# A helical minibinder against an NlpC/P60 family protein

The starting design is a 74-residue minibinder that rests its second and third helices against an NlpC/P60 family protein from Neisseriaceae.

Target sequence: MRILSTAIFLTLALTLSACSSKPKTAPKASQTTSSRAKISIPDHPNTRQEVWFQAFSLVGTPYRYGGSDRNGFDCSGMVQYVYQQATQTALPRTARDIAASSHNISKTQLKSGDLVFFNTGGGTYSHVGIYLGNQEFLHAPSSNGTIRIARLDSPYFAQRFTGARTFMR

Starting design: SEVDRLMRELRRLLRELPPGSMAWDLAMFLLNELKKIKRRGMSPAAEEYVEKIKRIIKYVKEELAKQKARRAAQ

The predicted pose of the binder on its target:
């Protein structure tokens, strides 16, 4: 006796028409949705200090395309490793997905442990580093072969900067 | 011991580094961490942490050498 189950589908149709006139499959604009789920880590000074320490412990480690361990890193693999070591947080593999899972902040809000992103030729979030303070950040530059510290205010990186982001809330 | 040697090396670096520089702050942090390890004693976890400290000390020494080289070239 559950013929009334059919009426539930009609109620859904009325809800769609009452909420807005925009169809669920709005043309092209409907691609809108898919923000990656955000990762949030409690913002404690100890957490930022541990990220800072783990980042510095990697200076001089070789760059390796597709690398994500101490035998060698690419840019996003380095960030993954630091956050796994410091906070036991599993980050996504690519710089773009790391950006999508983090929270936007202004450049003036950067604190140690926050993320800095650049377009180095592969799109808006093609390169990622870990901010260390005092306009300096850690990254894995493919052209150099080792993880090292660079300056945000250098001409090269200032021209290519695309965003500051954080996991700390 | 290795911890004592590293602490002596860090104290030497602190005398040469500009106070308030990132390298100075880092050397101070590492010195304090080694003091904690010395008080608690070496364990396998502490040994792994000391290996990370040694890599960071190498970086600090390289930064000091770069600063000295830049000053000599001016």

Binder helix 2 lays Met22, Leu26, Phe29 and Leu30 across a target helix bearing Trp52, Phe53 and Phe56. Binder helix 3 adds Tyr49, Lys52, Ile53, Arg55, Ile56 and Tyr59. All structures and effects on binding described here are computed estimates, not measurements.

## The edge beside target Ser57

Does swapping binder arginine 55 to isoleucine weaken predicted binding? Yes, greatly. Arg55 hydrogen-bonds to the backbone of target Ser57, despite lying near the target's like-charged Arg70. An isoleucine side chain cannot form that bond, which may explain why this design has no reliable placement.

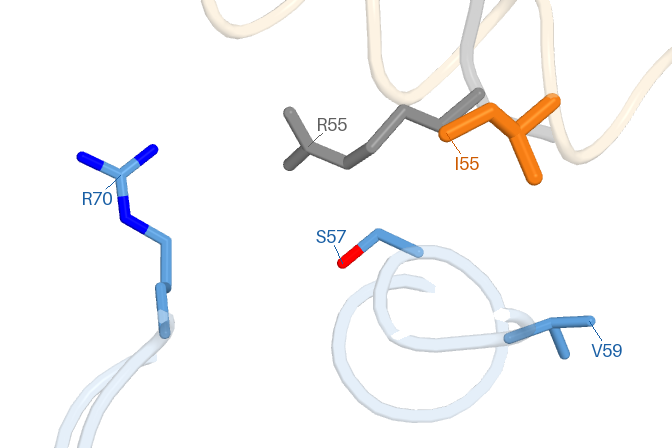
Binder arginine 55 (gray) to isoleucine (orange), with target Ser57, Val59 and Arg70 in blue. Only one of the repeated predictions is pictured each time, with dashes for its possible hydrogen bonds; the text counts only contacts that most of the models share.

Should we expect binder aspartate 25 to serine, with arginine 55 to alanine, to leave binding intact? No, predicted binding falls sharply. Asp25 only grazes target Trp52, so losing the arginine's hydrogen bond is the likelier cause, though the swaps are not separated and the new pose is uncertain.

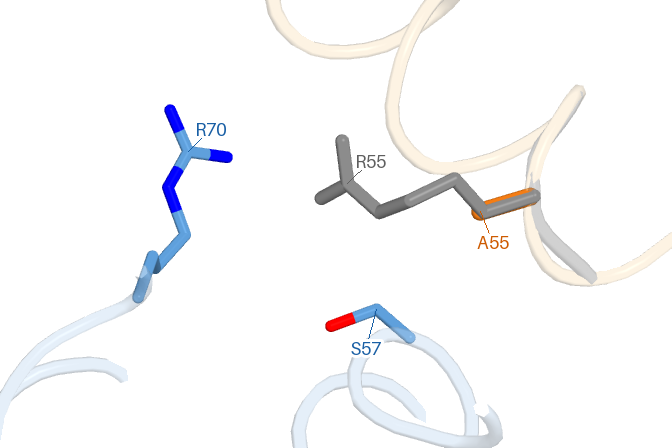
Binder arginine 55 to alanine, overlaid on the earlier pose beside target Ser57 and Arg70.

## Around target Glu50 and Phe53

With binder phenylalanine 29 changed to tyrosine, is predicted binding stronger or weaker? Much stronger, and this design becomes the running best. Both rings lie against target Gln49, Trp52 and Phe53, so the contacts do not explain the gain.

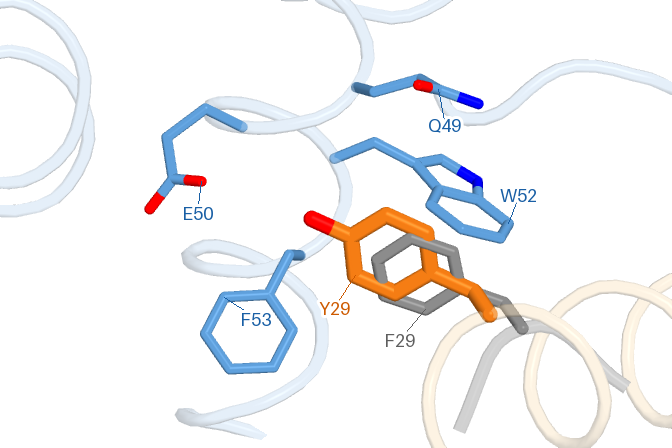
Binder phenylalanine 29 to tyrosine, with target Gln49, Glu50, Trp52 and Phe53.

Do binder aspartate 25 to glutamate and tyrosine 49 to arginine tighten or loosen the modelled complex? They tighten it greatly, and both join Tyr29 in the running best. Arg49 keeps the contact with target Phe53 and adds a salt bridge to target Glu50. Glu25 only brushes target Trp52, where Asp25 packs in the preceding design. The charge pair is the plausible benefit, but neither swap is tested alone.

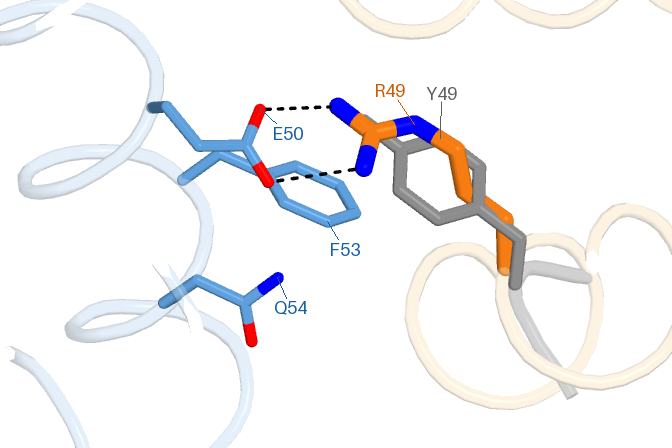
Binder tyrosine 49 to arginine, with target Glu50, Phe53 and Gln54.

## Around target Phe56

Do binder leucine 30 to alanine and tyrosine 59 to serine make a weaker binder? Yes, it is predicted to be far weaker. Ala30 no longer reaches target Phe53. Tyr59 covers target Phe56, Val59 and Ile149, whereas serine just skims Val59. Both swaps give up nonpolar packing, so either could be costly.

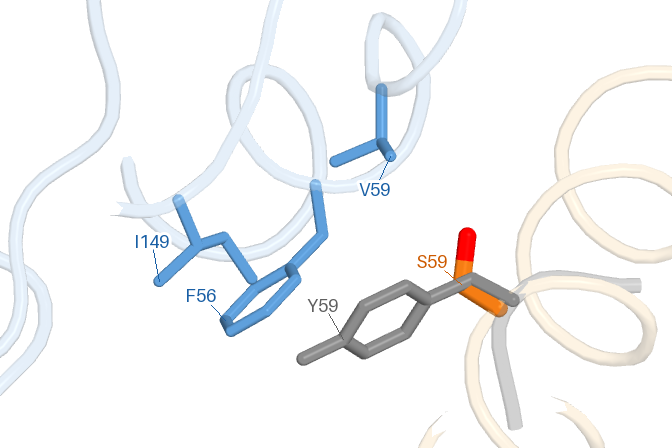
Binder tyrosine 59 to serine, with target Phe56, Val59 and Ile149.

Should binder methionine 22 to leucine and isoleucine 56 to histidine preserve predicted binding or change it? They change it, much for the worse. Leu22 stays on target Trp52, Phe56 and Leu132, trading Gly133 for Glu136 and Ile149. His56 keeps the contacts with target Phe53, Phe56 and Ser57 and adds backbone hydrogen bonds, while binder Lys52 loses its bond to target Gln85. Burying a polar ring may cost more than new bonds repay, though Leu22 could share the blame.

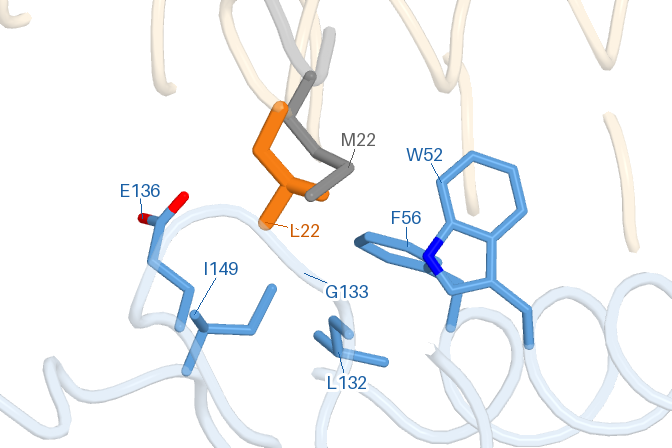
Binder methionine 22 to leucine, with target Trp52, Phe56, Leu132, Gly133, Glu136 and Ile149.

## Target Phe53 and its polar neighbours

Is the design with binder tyrosine 29 to isoleucine and lysine 52 to leucine stronger or weaker than the running best? Far weaker, by prediction. Ile29 keeps target Trp52 and Phe53 but loses Gln49. Leu52 still meets target Phe53 and Ser57, but lacks lysine's hydrogen bonds to Gln54 and Gln85. Purely aliphatic side chains seem a poor match for this polar border.

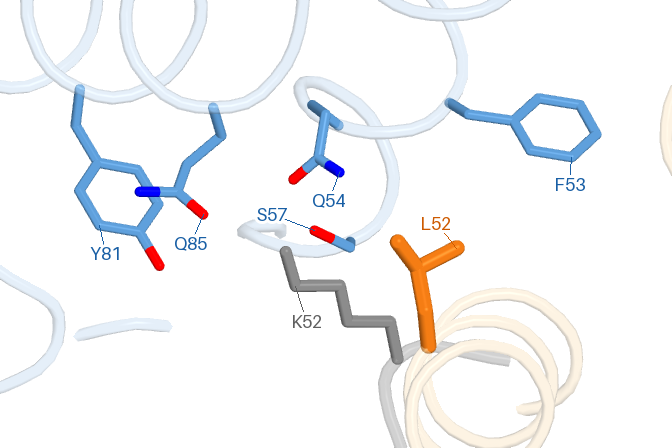
Binder lysine 52 to leucine, with target Phe53, Gln54, Ser57, Tyr81 and Gln85.

In the model, do binder isoleucine 53 to phenylalanine and arginine 55 to glutamine tighten or loosen the complex? They loosen it severely, leaving no trustworthy pose. Ile53 nestles against target Phe53, where a ring may be too bulky, and glutamine may not reproduce arginine's bond to target Ser57.

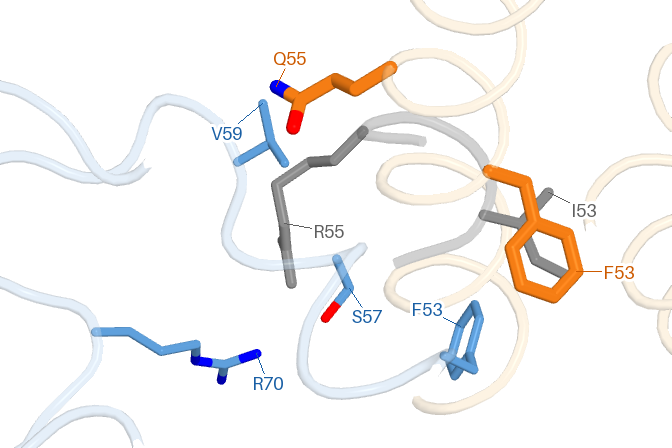
Binder isoleucine 53 to phenylalanine and arginine 55 to glutamine, with target Phe53, Ser57, Val59 and Arg70.

Do binder proline 18 to aspartate and tyrosine 29 to phenylalanine weaken predicted binding? No, it is about the same, and neither swap is kept. Loop position 18 makes no lasting target contact either way, and Phe29 retains target Gln49, Trp52 and Phe53. Given the earlier gain from tyrosine, the value of its hydroxyl may depend on the surrounding sequence.

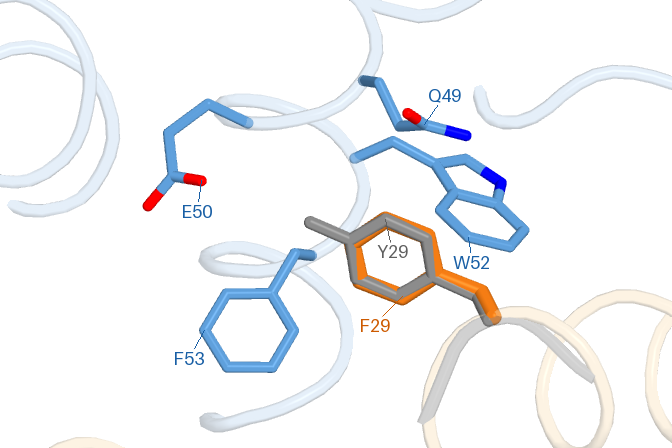
Binder tyrosine 29 to phenylalanine, with target Gln49, Glu50, Trp52 and Phe53.

Should we expect binder arginine 49 to alanine and lysine 52 to glutamate to leave binding intact? No, it is predicted to suffer badly, and no dependable pose emerges. Alanine cannot form the salt bridge to target Glu50. Glutamate removes the amine that bonds to target Gln54 and Gln85, and might also repel Glu50.

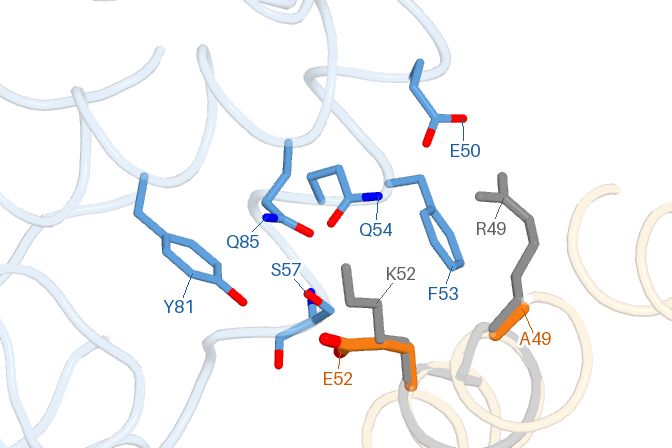
Binder arginine 49 to alanine and lysine 52 to glutamate, overlaid on the earlier pose near target Glu50, Phe53, Gln54 and Gln85.

## The aromatic face and its margins

Do binder leucine 26 to tyrosine and isoleucine 53 to valine give a stronger binder or a weaker one? A much weaker one in the model. Leu26 sits on target Trp52 and Phe56; tyrosine leaves Phe56, meets Gln49 and hydrogen-bonds to target Ser112. The binder shifts, and its Met22 loses target Trp52, Phe56 and Leu132. Val53 still touches target Phe53.

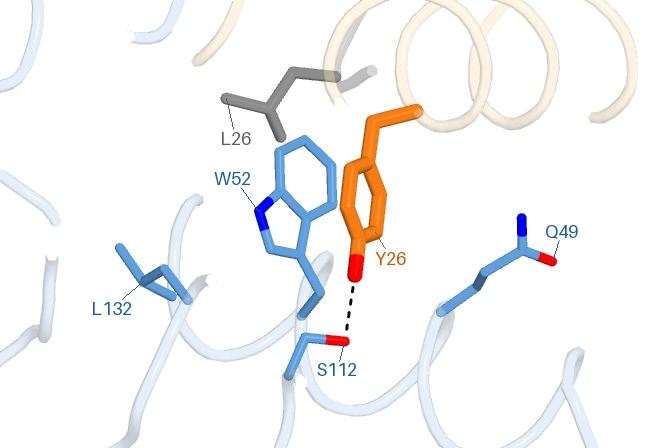
Binder leucine 26 to tyrosine, with the old binder overlaid on the new pose near target Gln49, Trp52, Ser112 and Leu132.

Does binder glutamate 48 to leucine tighten or loosen the modelled complex? Neither appreciably, so the running best stands. Glu48, on helix 3, only grazes target Gln85, and leucine makes no persistent contact, suggesting little is at stake here.

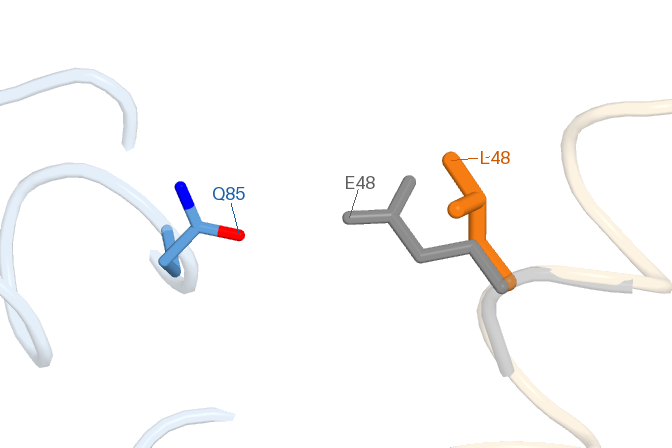
Binder glutamate 48 to leucine, with target Gln85.

Do binder tyrosine 29 to phenylalanine and leucine 30 to alanine weaken predicted binding? Yes. The ring keeps its partners, while Ala30 loses target Phe53. Since Phe29 is tolerated alongside Asp18, the missing leucine is the likelier cause.

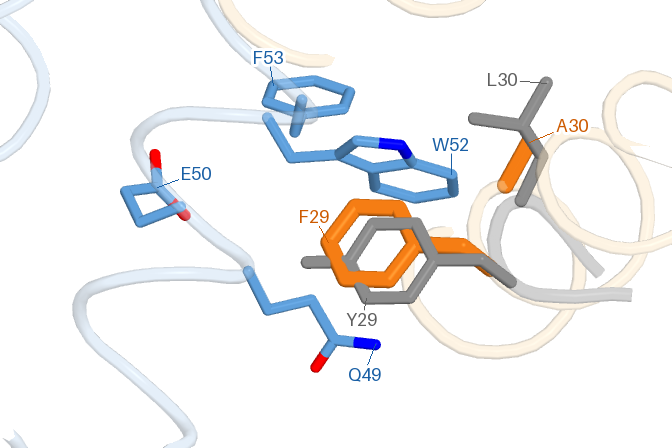
Binder tyrosine 29 to phenylalanine and leucine 30 to alanine, with target Gln49, Glu50, Trp52 and Phe53.

Should binder leucine 26 to methionine leave predicted binding intact or change it? It changes it for the worse. Both residues contact target Trp52 and Phe56, so the contacts offer no explanation. Branched, less flexible leucine may simply fit better.

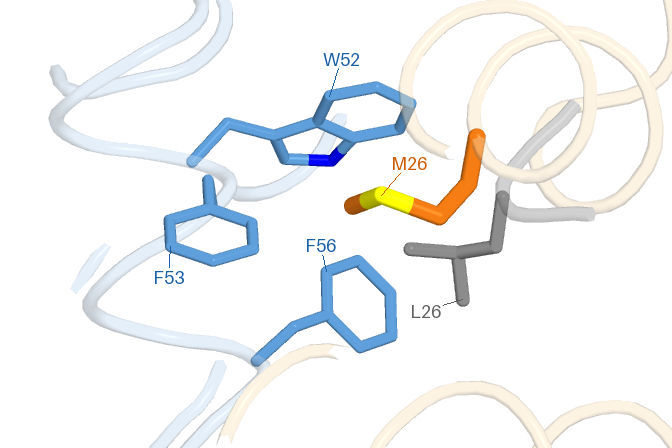
Binder leucine 26 to methionine, with target Trp52, Phe53 and Phe56.

Which describes the design with binder leucine 26 to glycine, stronger or weaker? Weaker, by prediction. Glycine loses target Phe56 and scarcely reaches Trp52, while binder Met22 and Lys52 also shed contacts. Removing the side chain probably leaves a gap and may destabilize the helix.

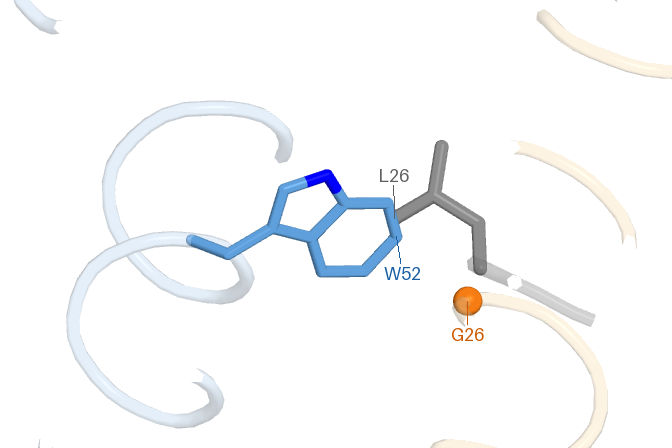
Binder leucine 26 to glycine, with the old binder overlaid on the new pose beside target Trp52.

In the model, does binder tyrosine 59 to phenylalanine tighten or loosen the complex? Neither to speak of, and Tyr59 stays. The ring still covers target Phe56, Val59 and Ile149, so the hydroxyl appears dispensable, although binder Met22 slips off target Trp52 and Leu132.

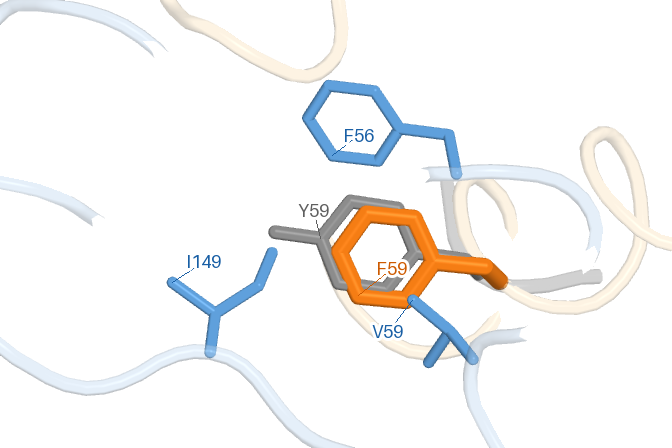
Binder tyrosine 59 to phenylalanine, with target Phe56, Val59 and Ile149.

Does binder leucine 26 to tyrosine, on its own, weaken predicted binding? Yes, greatly. Tyrosine again trades target Phe56 for a hydrogen bond to Ser112, and the pose shifts, taking binder Met22 off target Trp52, Phe56 and Leu132. This swap alone is enough for the disruption, probably because the ring is too large.

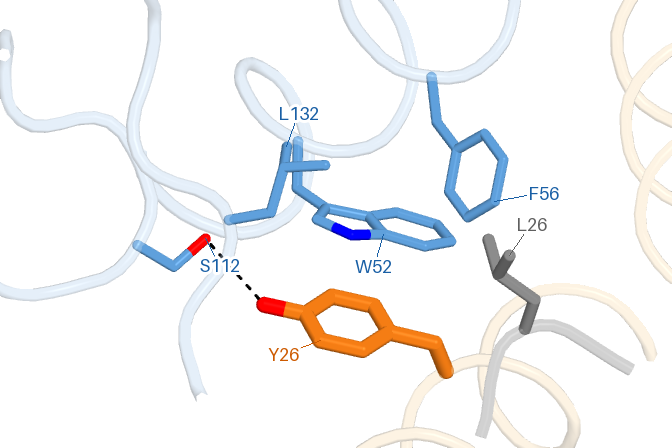
Binder leucine 26 to tyrosine, with target Trp52, Phe56, Ser112 and Leu132.

Should we expect binder tyrosine 29 to arginine to preserve binding or change it? Predicted binding changes, much for the worse. Arginine keeps target Gln49 and Trp52 but loses Phe53, and binder Met22 loses target Trp52. A flexible, charged chain seems a poor substitute for a ring on this aromatic surface.

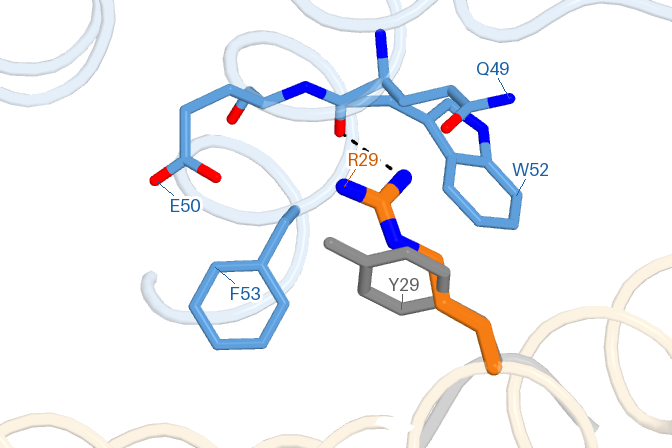
Binder tyrosine 29 to arginine, with target Gln49, Glu50, Trp52 and Phe53.

## The whole interface

The best design overall carries aspartate 25 to glutamate, phenylalanine 29 to tyrosine and tyrosine 49 to arginine. It is predicted to bind far better than the start, with a confidently modelled interface.

Final design: SEVDRLMRELRRLLRELPPGSMAWELAMYLLNELKKIKRRGMSPAAEERVEKIKRIIKYVKEELAKQKARRAAQ

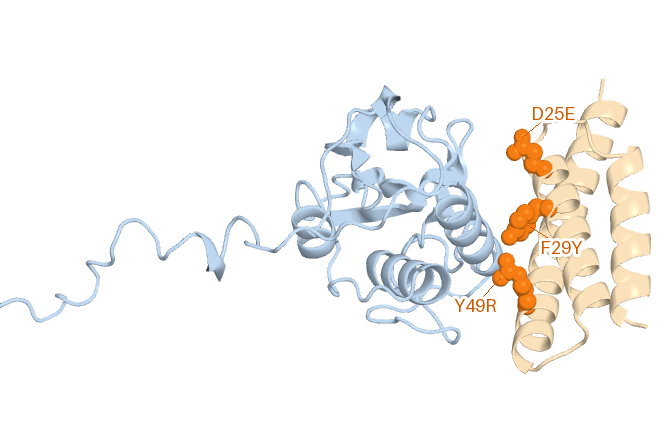
The final complex, with the target pale blue, the binder pale orange and side chains that differ from the start as orange spheres.

The predictions favor a close nonpolar fit over target Trp52, Phe53 and Phe56. On the binder, that means leucine at 26 and aromatic rings at 29 and 59, with tyrosine the safer choice at 29. Met22, Leu30, Ile53 and Ile56 also look worth keeping, though that evidence comes from paired swaps.

Around this core, they favor long, positively charged binder side chains: Arg49 for target Glu50, Lys52 for target Gln54 and Gln85, and Arg55 for the backbone of target Ser57. They disfavor removing these polar anchors, trimming the core to small residues, or putting a bulky ring at binder position 26, even when it gains a hydrogen bond.